Editing a minibinder against an LPS-assembly lipoprotein

The target, an LPS-assembly lipoprotein from an Alphaproteobacteria bacterium: MSVRRAIVDTTRRGLVLAALTALPACGLRPLYGGGEGVSPAGAPSGGVRGDLAAIKIATIAERGGQVLRNALLDHLTPEGEPRQPLYNLVVTRAESEQSPLRRLDEVAMLQILRVSATWSLRDPTGATLTAGVSRAVARFDLTRSQPATEAARENARERAARDLAEDIRVKLALYFRQRRGL

The starting binder, 72 residues long: SNRKFRVEMPPFLPGIPVVIEAKDPDEMKEKLREAREKILEKVKDNPEMREAVKEVFKEVFKFVEEVDEEDQ

Computed backbone of the complex, before any changes:
């Protein structure tokens, strides 16, 4: 069952690349200089989307890191990881959990999860192309049930991870647009 | 869990886990300084890796300091 998913991912990535190459006269790269690289108005894929799809996301330690990596996979490479990546994304995740102690002790049940991702996009030689920091905040309730509290904490980590992944995607997309002169 | 801070990094070298936990900002800053020194020593012959490590730790310290200020 699991082996066949790798084949499907390769096929979908190949279809995107084939569609892009079918439009230019005969080059996988614009031999006519990026002046024709103005994206056709309303073009749905290729260009920057293709750039994002070429990113390999490095492993991040532990469960919180894997949750973030999974969100990044969903947002950057939804068709599967690239077989021949053009870029590597390296991410460090930091989190802090705290109560807002400003409340009187009526219900100090709210927890605030702050998450920071320090990331860098690198070429295959390891040189940094662009870098940045993304932050997210998610809230969850403490309950008397320890298992329910842990589930709520994990849900908050997932929500923060989706917000981080979207912010990283937007910033990477802006970088690639600038690089393409768009 | 009583953990207040947790930092999870990509591996800088094979076999070096980079997970740091602390219950308050001062403990986290101390552990970050120790981890930074240990990693920088192990990559002392790789200037590109040394700069990457310095940049990552700078941003993580900044995050801890920002959270610390909000706890005031």
């Amino acid at each position: 069952m699991s082996v066949r998913r790798a084949i499907v991912d390769t096929t979908r990535r190949g279809l995107v690349l084939a569609a892009l190459t079918a439009l230019p006269a005969c080059g996988l790269r614009p031999l006519y200089g990026g002046g024709e690289g103005v994206s056709p108005a309303g073009a749905p894929s290729g260009g920057v989307r293709g750039d994002l799809a070429a990113i390999k996301i490095a492993t991040i330690a532990e469960r919180g890191g894997q949750v973030l990596r999974n969100a990044l996979l969903d947002h950057l490479t939804p068709e599967g990881e690239p077989r021949q990546p053009l870029y590597n994304l390296v991410v460090t995740r930091a989190e802090s959990e705290q109560s807002p102690l400003r409340r009187l002790d009526e219900v100090a049940m709210l927890q605030i999860l702050r998450v920071s991702a320090t990331w860098s996009l690198r070429d295959p030689t390891g040189a940094t192309l662009t870098a940045g920091v993304s932050r997210a905040v998610a809230r969850f309730d403490l309950t008397r049930s320890q298992p329910a509290t842990e589930a709520a904490r994990e849900n908050a980590r997932e929500r923060a991870a989706r917000d981080l992944a979207e912010d990283i995607r937007v910033k990477l997309a802006l970088y690639f647009r600038q690089r393409r002169g768009l | 869990s009583n953990r207040k801070f947790r930092v999870e990094m990509p591996p800088f070298l094979p076999g070096i886990p980079v997970v740091i936990e602390a219950k308050d900002p001062d403990e986290m800053k101390e552990k970050l300084r120790e981890a930074r020194e240990k990693i920088l020593e192990k990559v002392k012959d790789n200037p590109e890796m040394r700069e990457a490590v310095k940049e990552v730790f700078k941003e993580v310290f900044k995050f801890v300091e920002e959270v610390d200020e909000e706890d005031q």

The site is the edge and face of a target β-sheet. The binder's first strand pairs with the target strand running from V90 to Q98, beside target E62, G64 and G65, while its second helix lies across the sheet toward target R114, V133 and R135. All structures here, and every gain, loss or tie in affinity, are computational estimates rather than measurements. Each mutant is built on, and compared with, the best design so far.

1. V19Y/F63N is computed to be strongly unfavorable. Binder F63, on the second helix, covers target A94, E95, S96, R114 and S116, and V19, on the second strand, rests against target E62. The mutant cannot be placed reliably. Replacing a broad ring with a small amide probably removes important packing, though tyrosine could also crowd position 19.

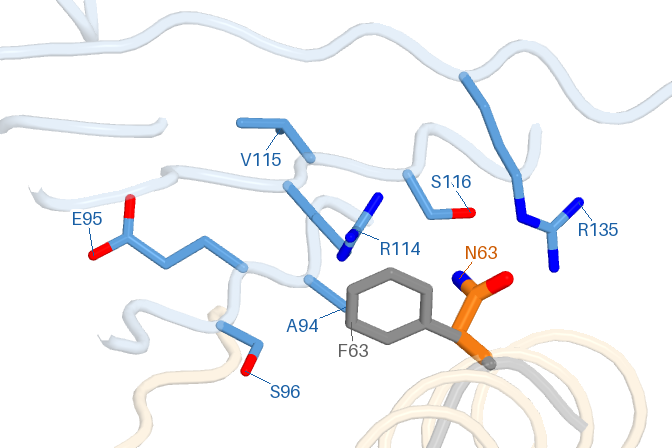
F63N overlaid on the earlier pose near target A94, S96, R114 and S116, with the old side chain gray, the new one orange and target residues blue. Each close-up shows one of several predicted models, with close polar atoms joined by dashes; the description keeps to bonds found in a majority of the models.

2. K4S/E70A comes out roughly neutral. Serine keeps the backbone pairing with target E97 and adds a backbone hydrogen bond to target S96. Alanine gives up the salt bridge to target R114, while binder N2 and R3 pick up target S99 and Q98. The bridge is either dispensable or offset by these gains.

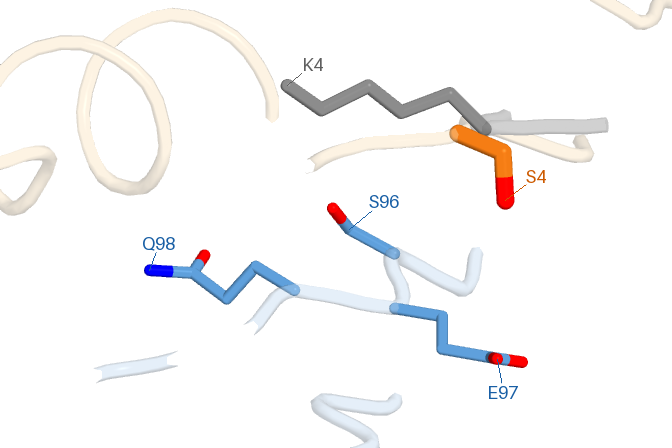
K4S beside target S96, E97 and Q98.

3. For K4G/P10A, the computed effect is highly unfavorable. Glycine still hydrogen bonds to target S96 and E97, but the binder settles in a shifted position. The loop proline's packing against target V90, V91 and T92 gives way to a backbone bond with V91. Both edits add flexibility, which may loosen the pairing strand from either end.

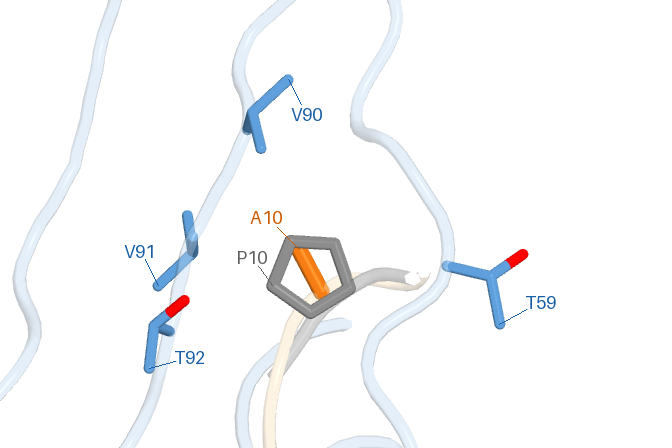
P10A with target T59, V90, V91 and T92.

4. R6I/E8D makes little computed difference. Isoleucine loses the salt bridge to target E62 but remains backbone-paired with target E95. The shorter aspartate meets target A61 instead of E62 and G64, yet keeps its bonds to target G65 and R93, salt bridge included. Preserving the pairing and that acid seems to suffice.

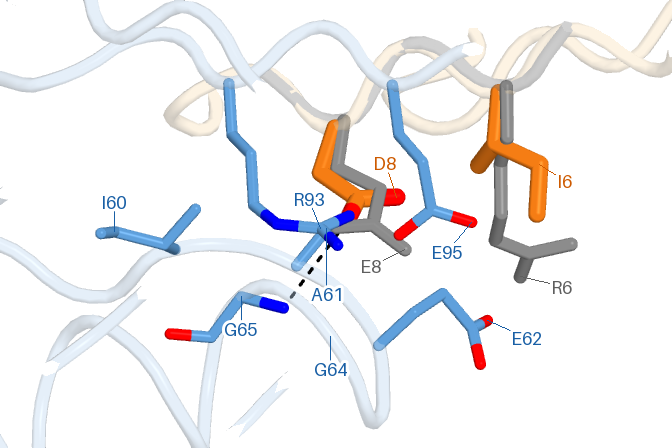
R6I and E8D among target A61, E62, G65, R93 and E95.

5. P10A/V56M is also computed to be about neutral. Alanine only grazes target T59, V90 and V91, methionine takes over valine's contact with target T92, and binder E48 reaches target A127. Since P10A is tolerated here, glycine becomes the likelier culprit in mutant 3, consistent with its poor strand propensity.

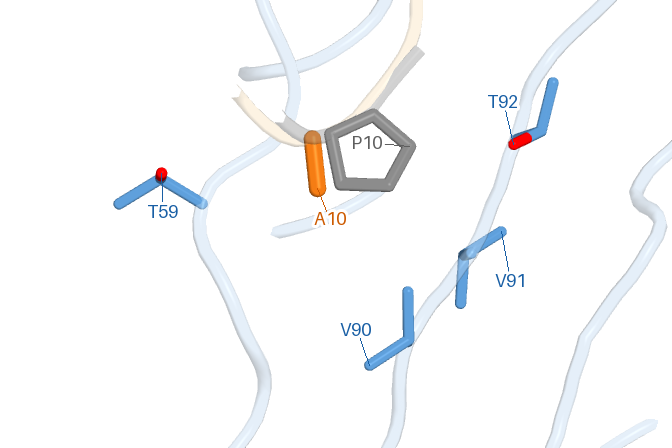
P10A near target T59 and V90 to T92.

6. E59Y/E70K is computed to be very unfavorable. Tyrosine lies against target T118 and V133, as the glutamate does, but lysine puts a positive charge beside target R114, and binder P10 loses target V91. Alanine is tolerated at 70, so repulsion is a more plausible cause than the missing bridge. The tyrosine may contribute too.

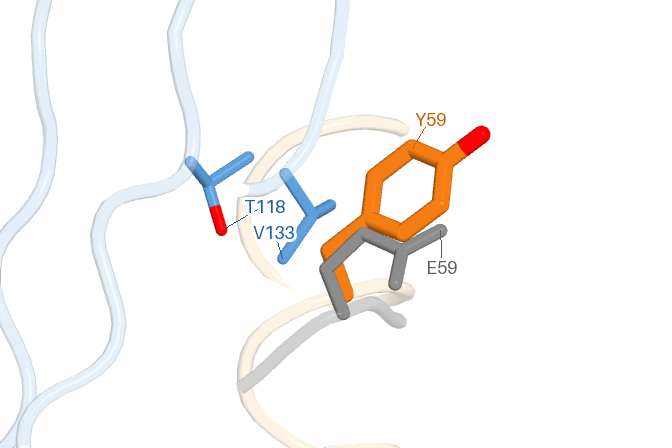
E59Y against target T118 and V133.

7. With M9I/V67Y, the prediction is again sharply unfavorable. Methionine sits against target T92, which isoleucine hardly reaches, and neighboring binder E8 loses target E62. On the helix, valine's contact with target S96 is exchanged for tyrosine against target R114. Either lost reach or added bulk could be responsible.

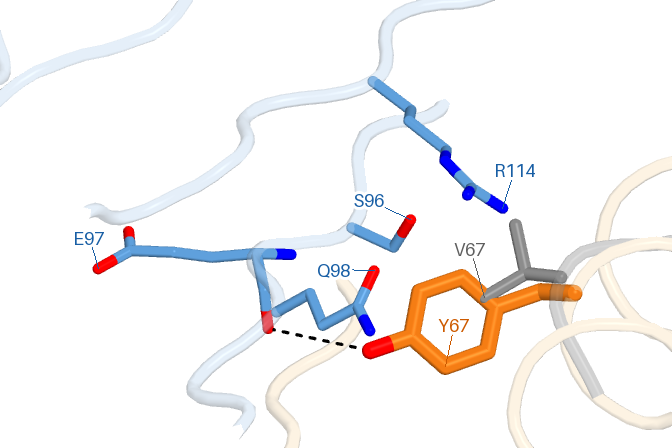
V67Y with target S96, E97, Q98 and R114.

8. V7F/E66D is computed to be heavily unfavorable, and the model finds no dependable placement. Binder V7 normally sits against target A94, where a phenyl ring may not fit. Shortening E66 could also weaken its salt bridge to target R135.

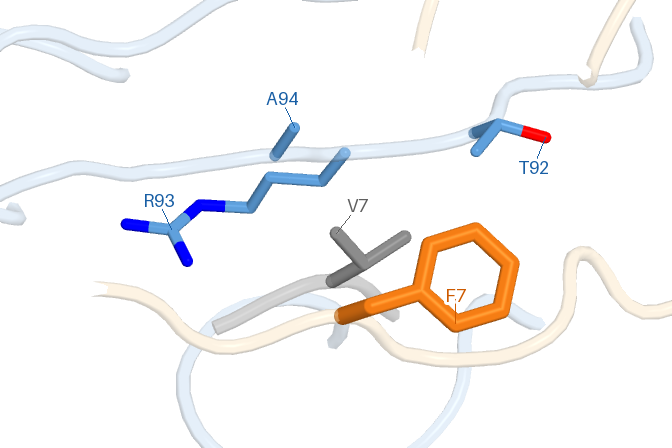
V7F overlaid on the earlier pose beside target T92, R93 and A94.

9. K4T/E69A leaves the computed outcome essentially unchanged. Like serine, threonine keeps the pairing with target E97 and adds a backbone bond to target S96. Position 69 has no lasting target contact with either side chain. The lysine at 4 appears replaceable.

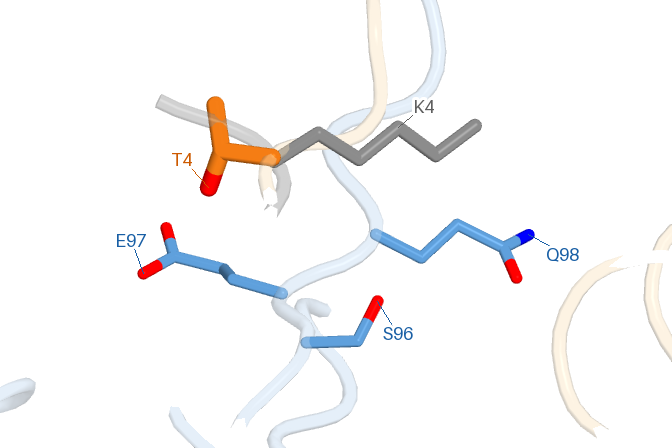
K4T next to target S96, E97 and Q98.

10. A52L/D71N is computed to be favorable, and both edits are carried forward. On the second helix, alanine only brushes target R122, whereas leucine lies against it, and binder E48 gains target A127. Asparagine retains the hydrogen bond to target Q98. Leucine's extra nonpolar surface could suit the arginine's long hydrocarbon stem, though removing the charge at 71 may also help.

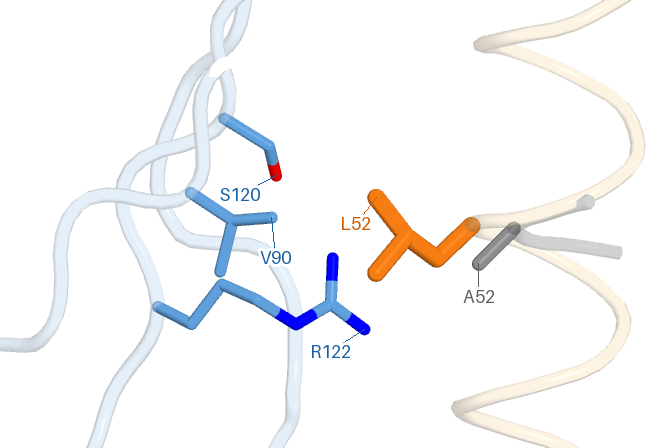
A52L with target V90, S120 and R122.

11. R3I/F63L proves markedly unfavorable in the computation. Position 3 skims target S96 to Q98 before and after. Leucine at 63 keeps target A94 and S116 but loses E95, S96, R114 and R135, and binder V18, E48 and V67 lose contacts too. This suggests that the patch needs the ring's breadth as well as its hydrophobicity.

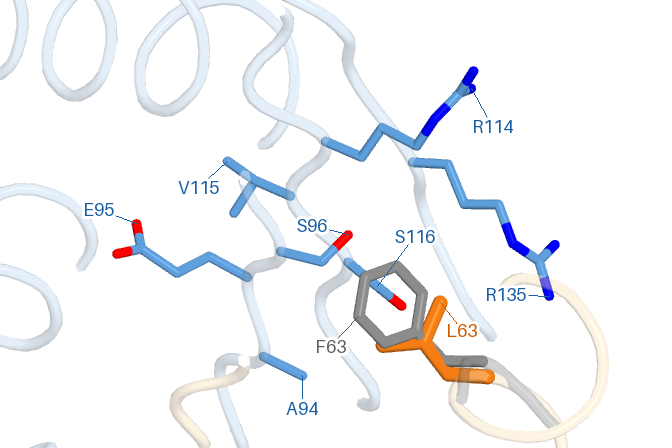
F63L among target A94, E95, S96, R114, S116 and R135.

12. R6M/E48D is computed to be strongly unfavorable. Methionine stays with target E95 but drops the salt bridge to target E62. Aspartate loses E48's backbone bond to target R122 and its contact with target A127. Binder E55 and V60 gain contacts, while M9, P10 and F63 each lose one. Mutant 4 tolerates losing the same bridge, so E48D is the likelier cause.

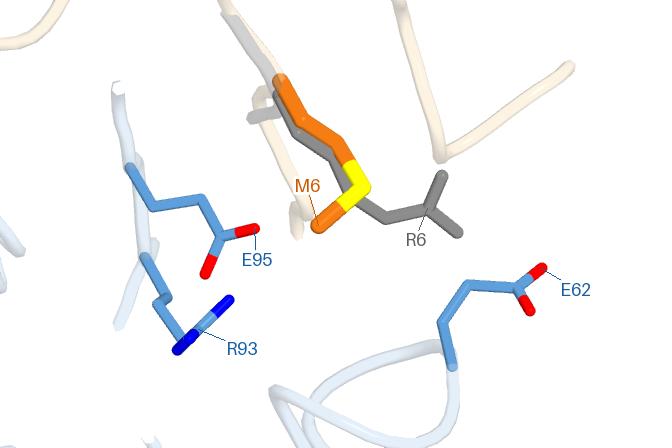
R6M beside target E62, R93 and E95.

13. The computed result for V19Y/E59Y is severely unfavorable. Tyrosines replace the valine by target E62 and the glutamate over target T118 and V133, and no convincing complex emerges. Each has already appeared in an unfavorable pair, so bulk is suspect at both positions, but neither is tested alone.

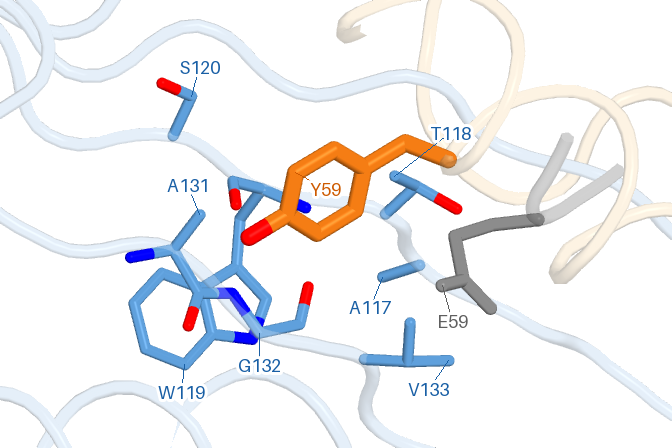
E59Y overlaid on the earlier pose near target T118, S120 and V133.

14. F63S/V67M is computed to be unfavorable by a wide margin. Serine offers a hydrogen bond to target S116 in place of the ring's broad coverage. Methionine leaves target S96 for A94, E95 and V115, seemingly moving into the vacated space. Binder E55 and V60 gain contacts, but V18, E48 and V56 lose theirs. Once again, a smaller residue at 63 accompanies a large loss.

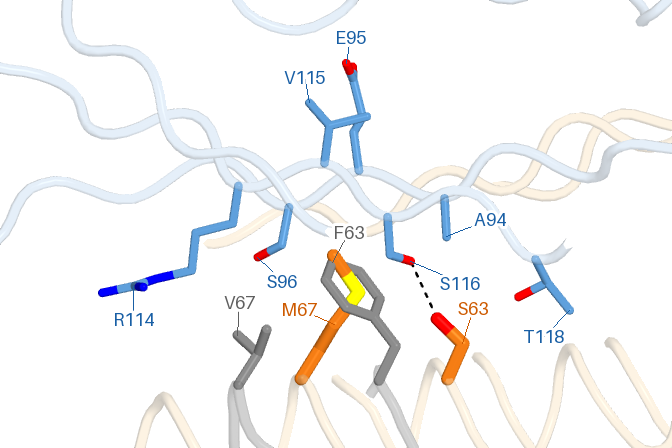
F63S and V67M with target A94, E95, S96, V115 and S116.

15. For R3Q/V56T, the computed effect is favorable, and this becomes the best design so far. Glutamine only grazes target S96 to Q98, just as arginine does, and threonine, similar in shape to valine, stays against target T92. These unchanged contacts do not explain the gain.

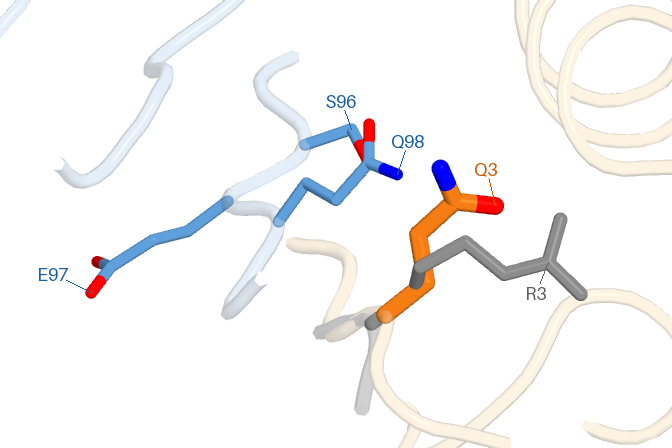
R3Q near target S96, E97 and Q98.

16. L52E/N71D is computed to be highly unfavorable, with no trustworthy binding geometry. Binder L52 now rests against target V90 and R122, and N71 hydrogen bonds to target Q98. The starting design docks with D71, so suspicion falls on placing a charge beside the nonpolar V90, despite the nearby arginine.

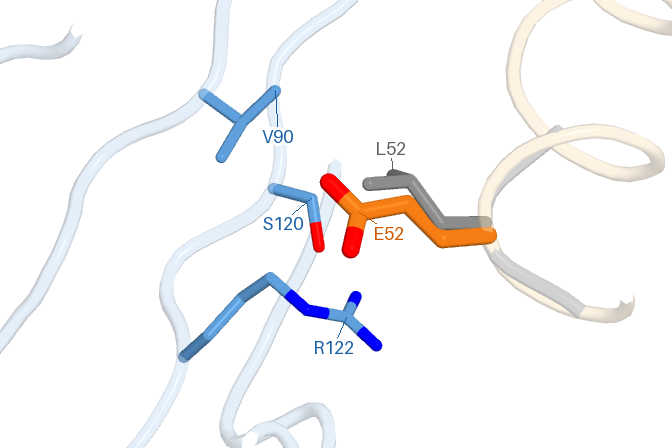
L52E overlaid on the earlier pose with target V90, S120 and R122.

17. P11L/E59I gives a very unfavorable prediction. The binder docks differently: loop position 11, formerly just grazing target T59, makes a backbone bond to target R114. Position 59 leaves target T118 and V133 for I112, V137 and R139. Losing the proline's rigidity or adding nonpolar surface may encourage this alternative arrangement.

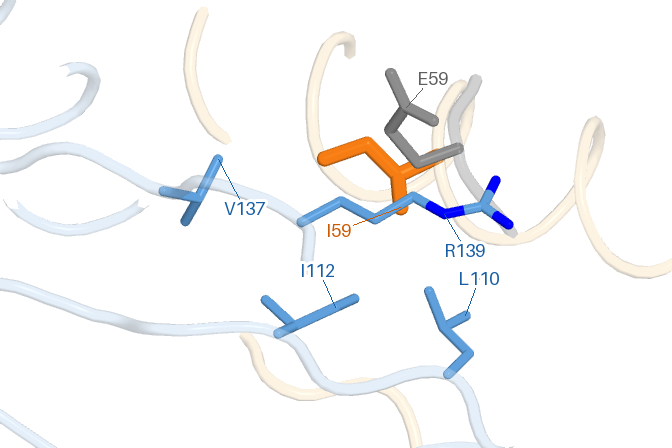
E59I with the old binder overlaid on the new pose, near target I112, V137 and R139.

18. M9E/E66Y is computed to be strongly unfavorable and cannot be positioned with any certainty. Binder M9 pairs with the backbone of target A61 and lies against target T92, a snug setting that may not suit a charge. Tyrosine at 66 cannot form the salt bridge to target R135. Either edit could account for the loss.

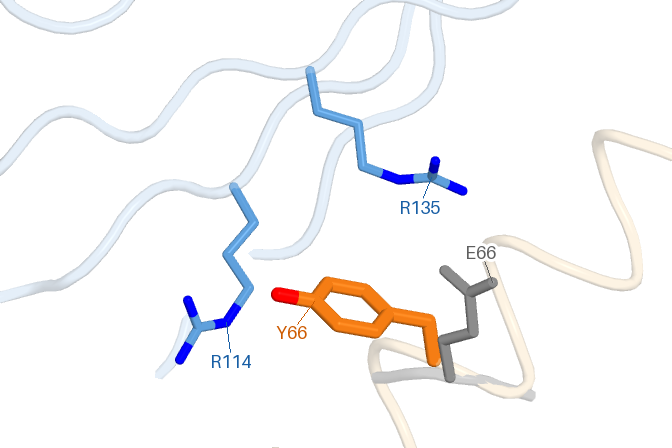
E66Y overlaid on the earlier pose beside target R114 and R135.

The best design overall is mutant 15, carrying R3Q/A52L/V56T/D71N. Its interface is confidently modelled, and it is predicted to be far more favorable than the start.

Its sequence: SNQKFRVEMPPFLPGIPVVIEAKDPDEMKEKLREAREKILEKVKDNPEMRELVKETFKEVFKFVEEVDEENQ

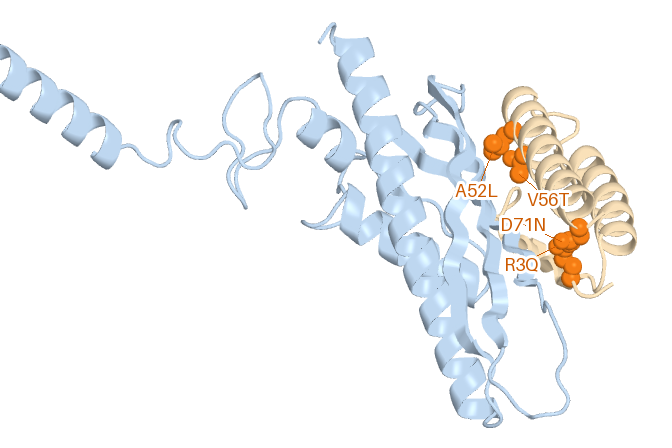
The final complex, with the target pale blue, the binder pale orange and the side chains that differ from the start as orange spheres.

What does this target want? Because the edits come in pairs, individual preferences are inferences. The predictions favor a binder strand paired along target R93 to E97, with compact V7 against target A94, an acid at 8 for target R93, and methionine at 9 against target T92. Binder position 4 accepts lysine, serine or threonine, and positions 6 and 10 allow some variation.

On the helix, they favor a broad aromatic at 63 over target A94, S96, R114 and S116, leucine at 52 against target V90 and R122, and compact side chains at 56 and 67, although 56 tolerates methionine. Glutamates at 48, 59 and 66 are best kept, facing target R122, V133 and R135 respectively, along with a hydrogen-bonding residue at 71 for target Q98.

The predictions argue against shrinking binder F63, putting glycine in the pairing strand, replacing P11, adding large rings at 7, 19, 59 or 67, introducing acids at 9 or 52, and placing a positive charge next to target R114.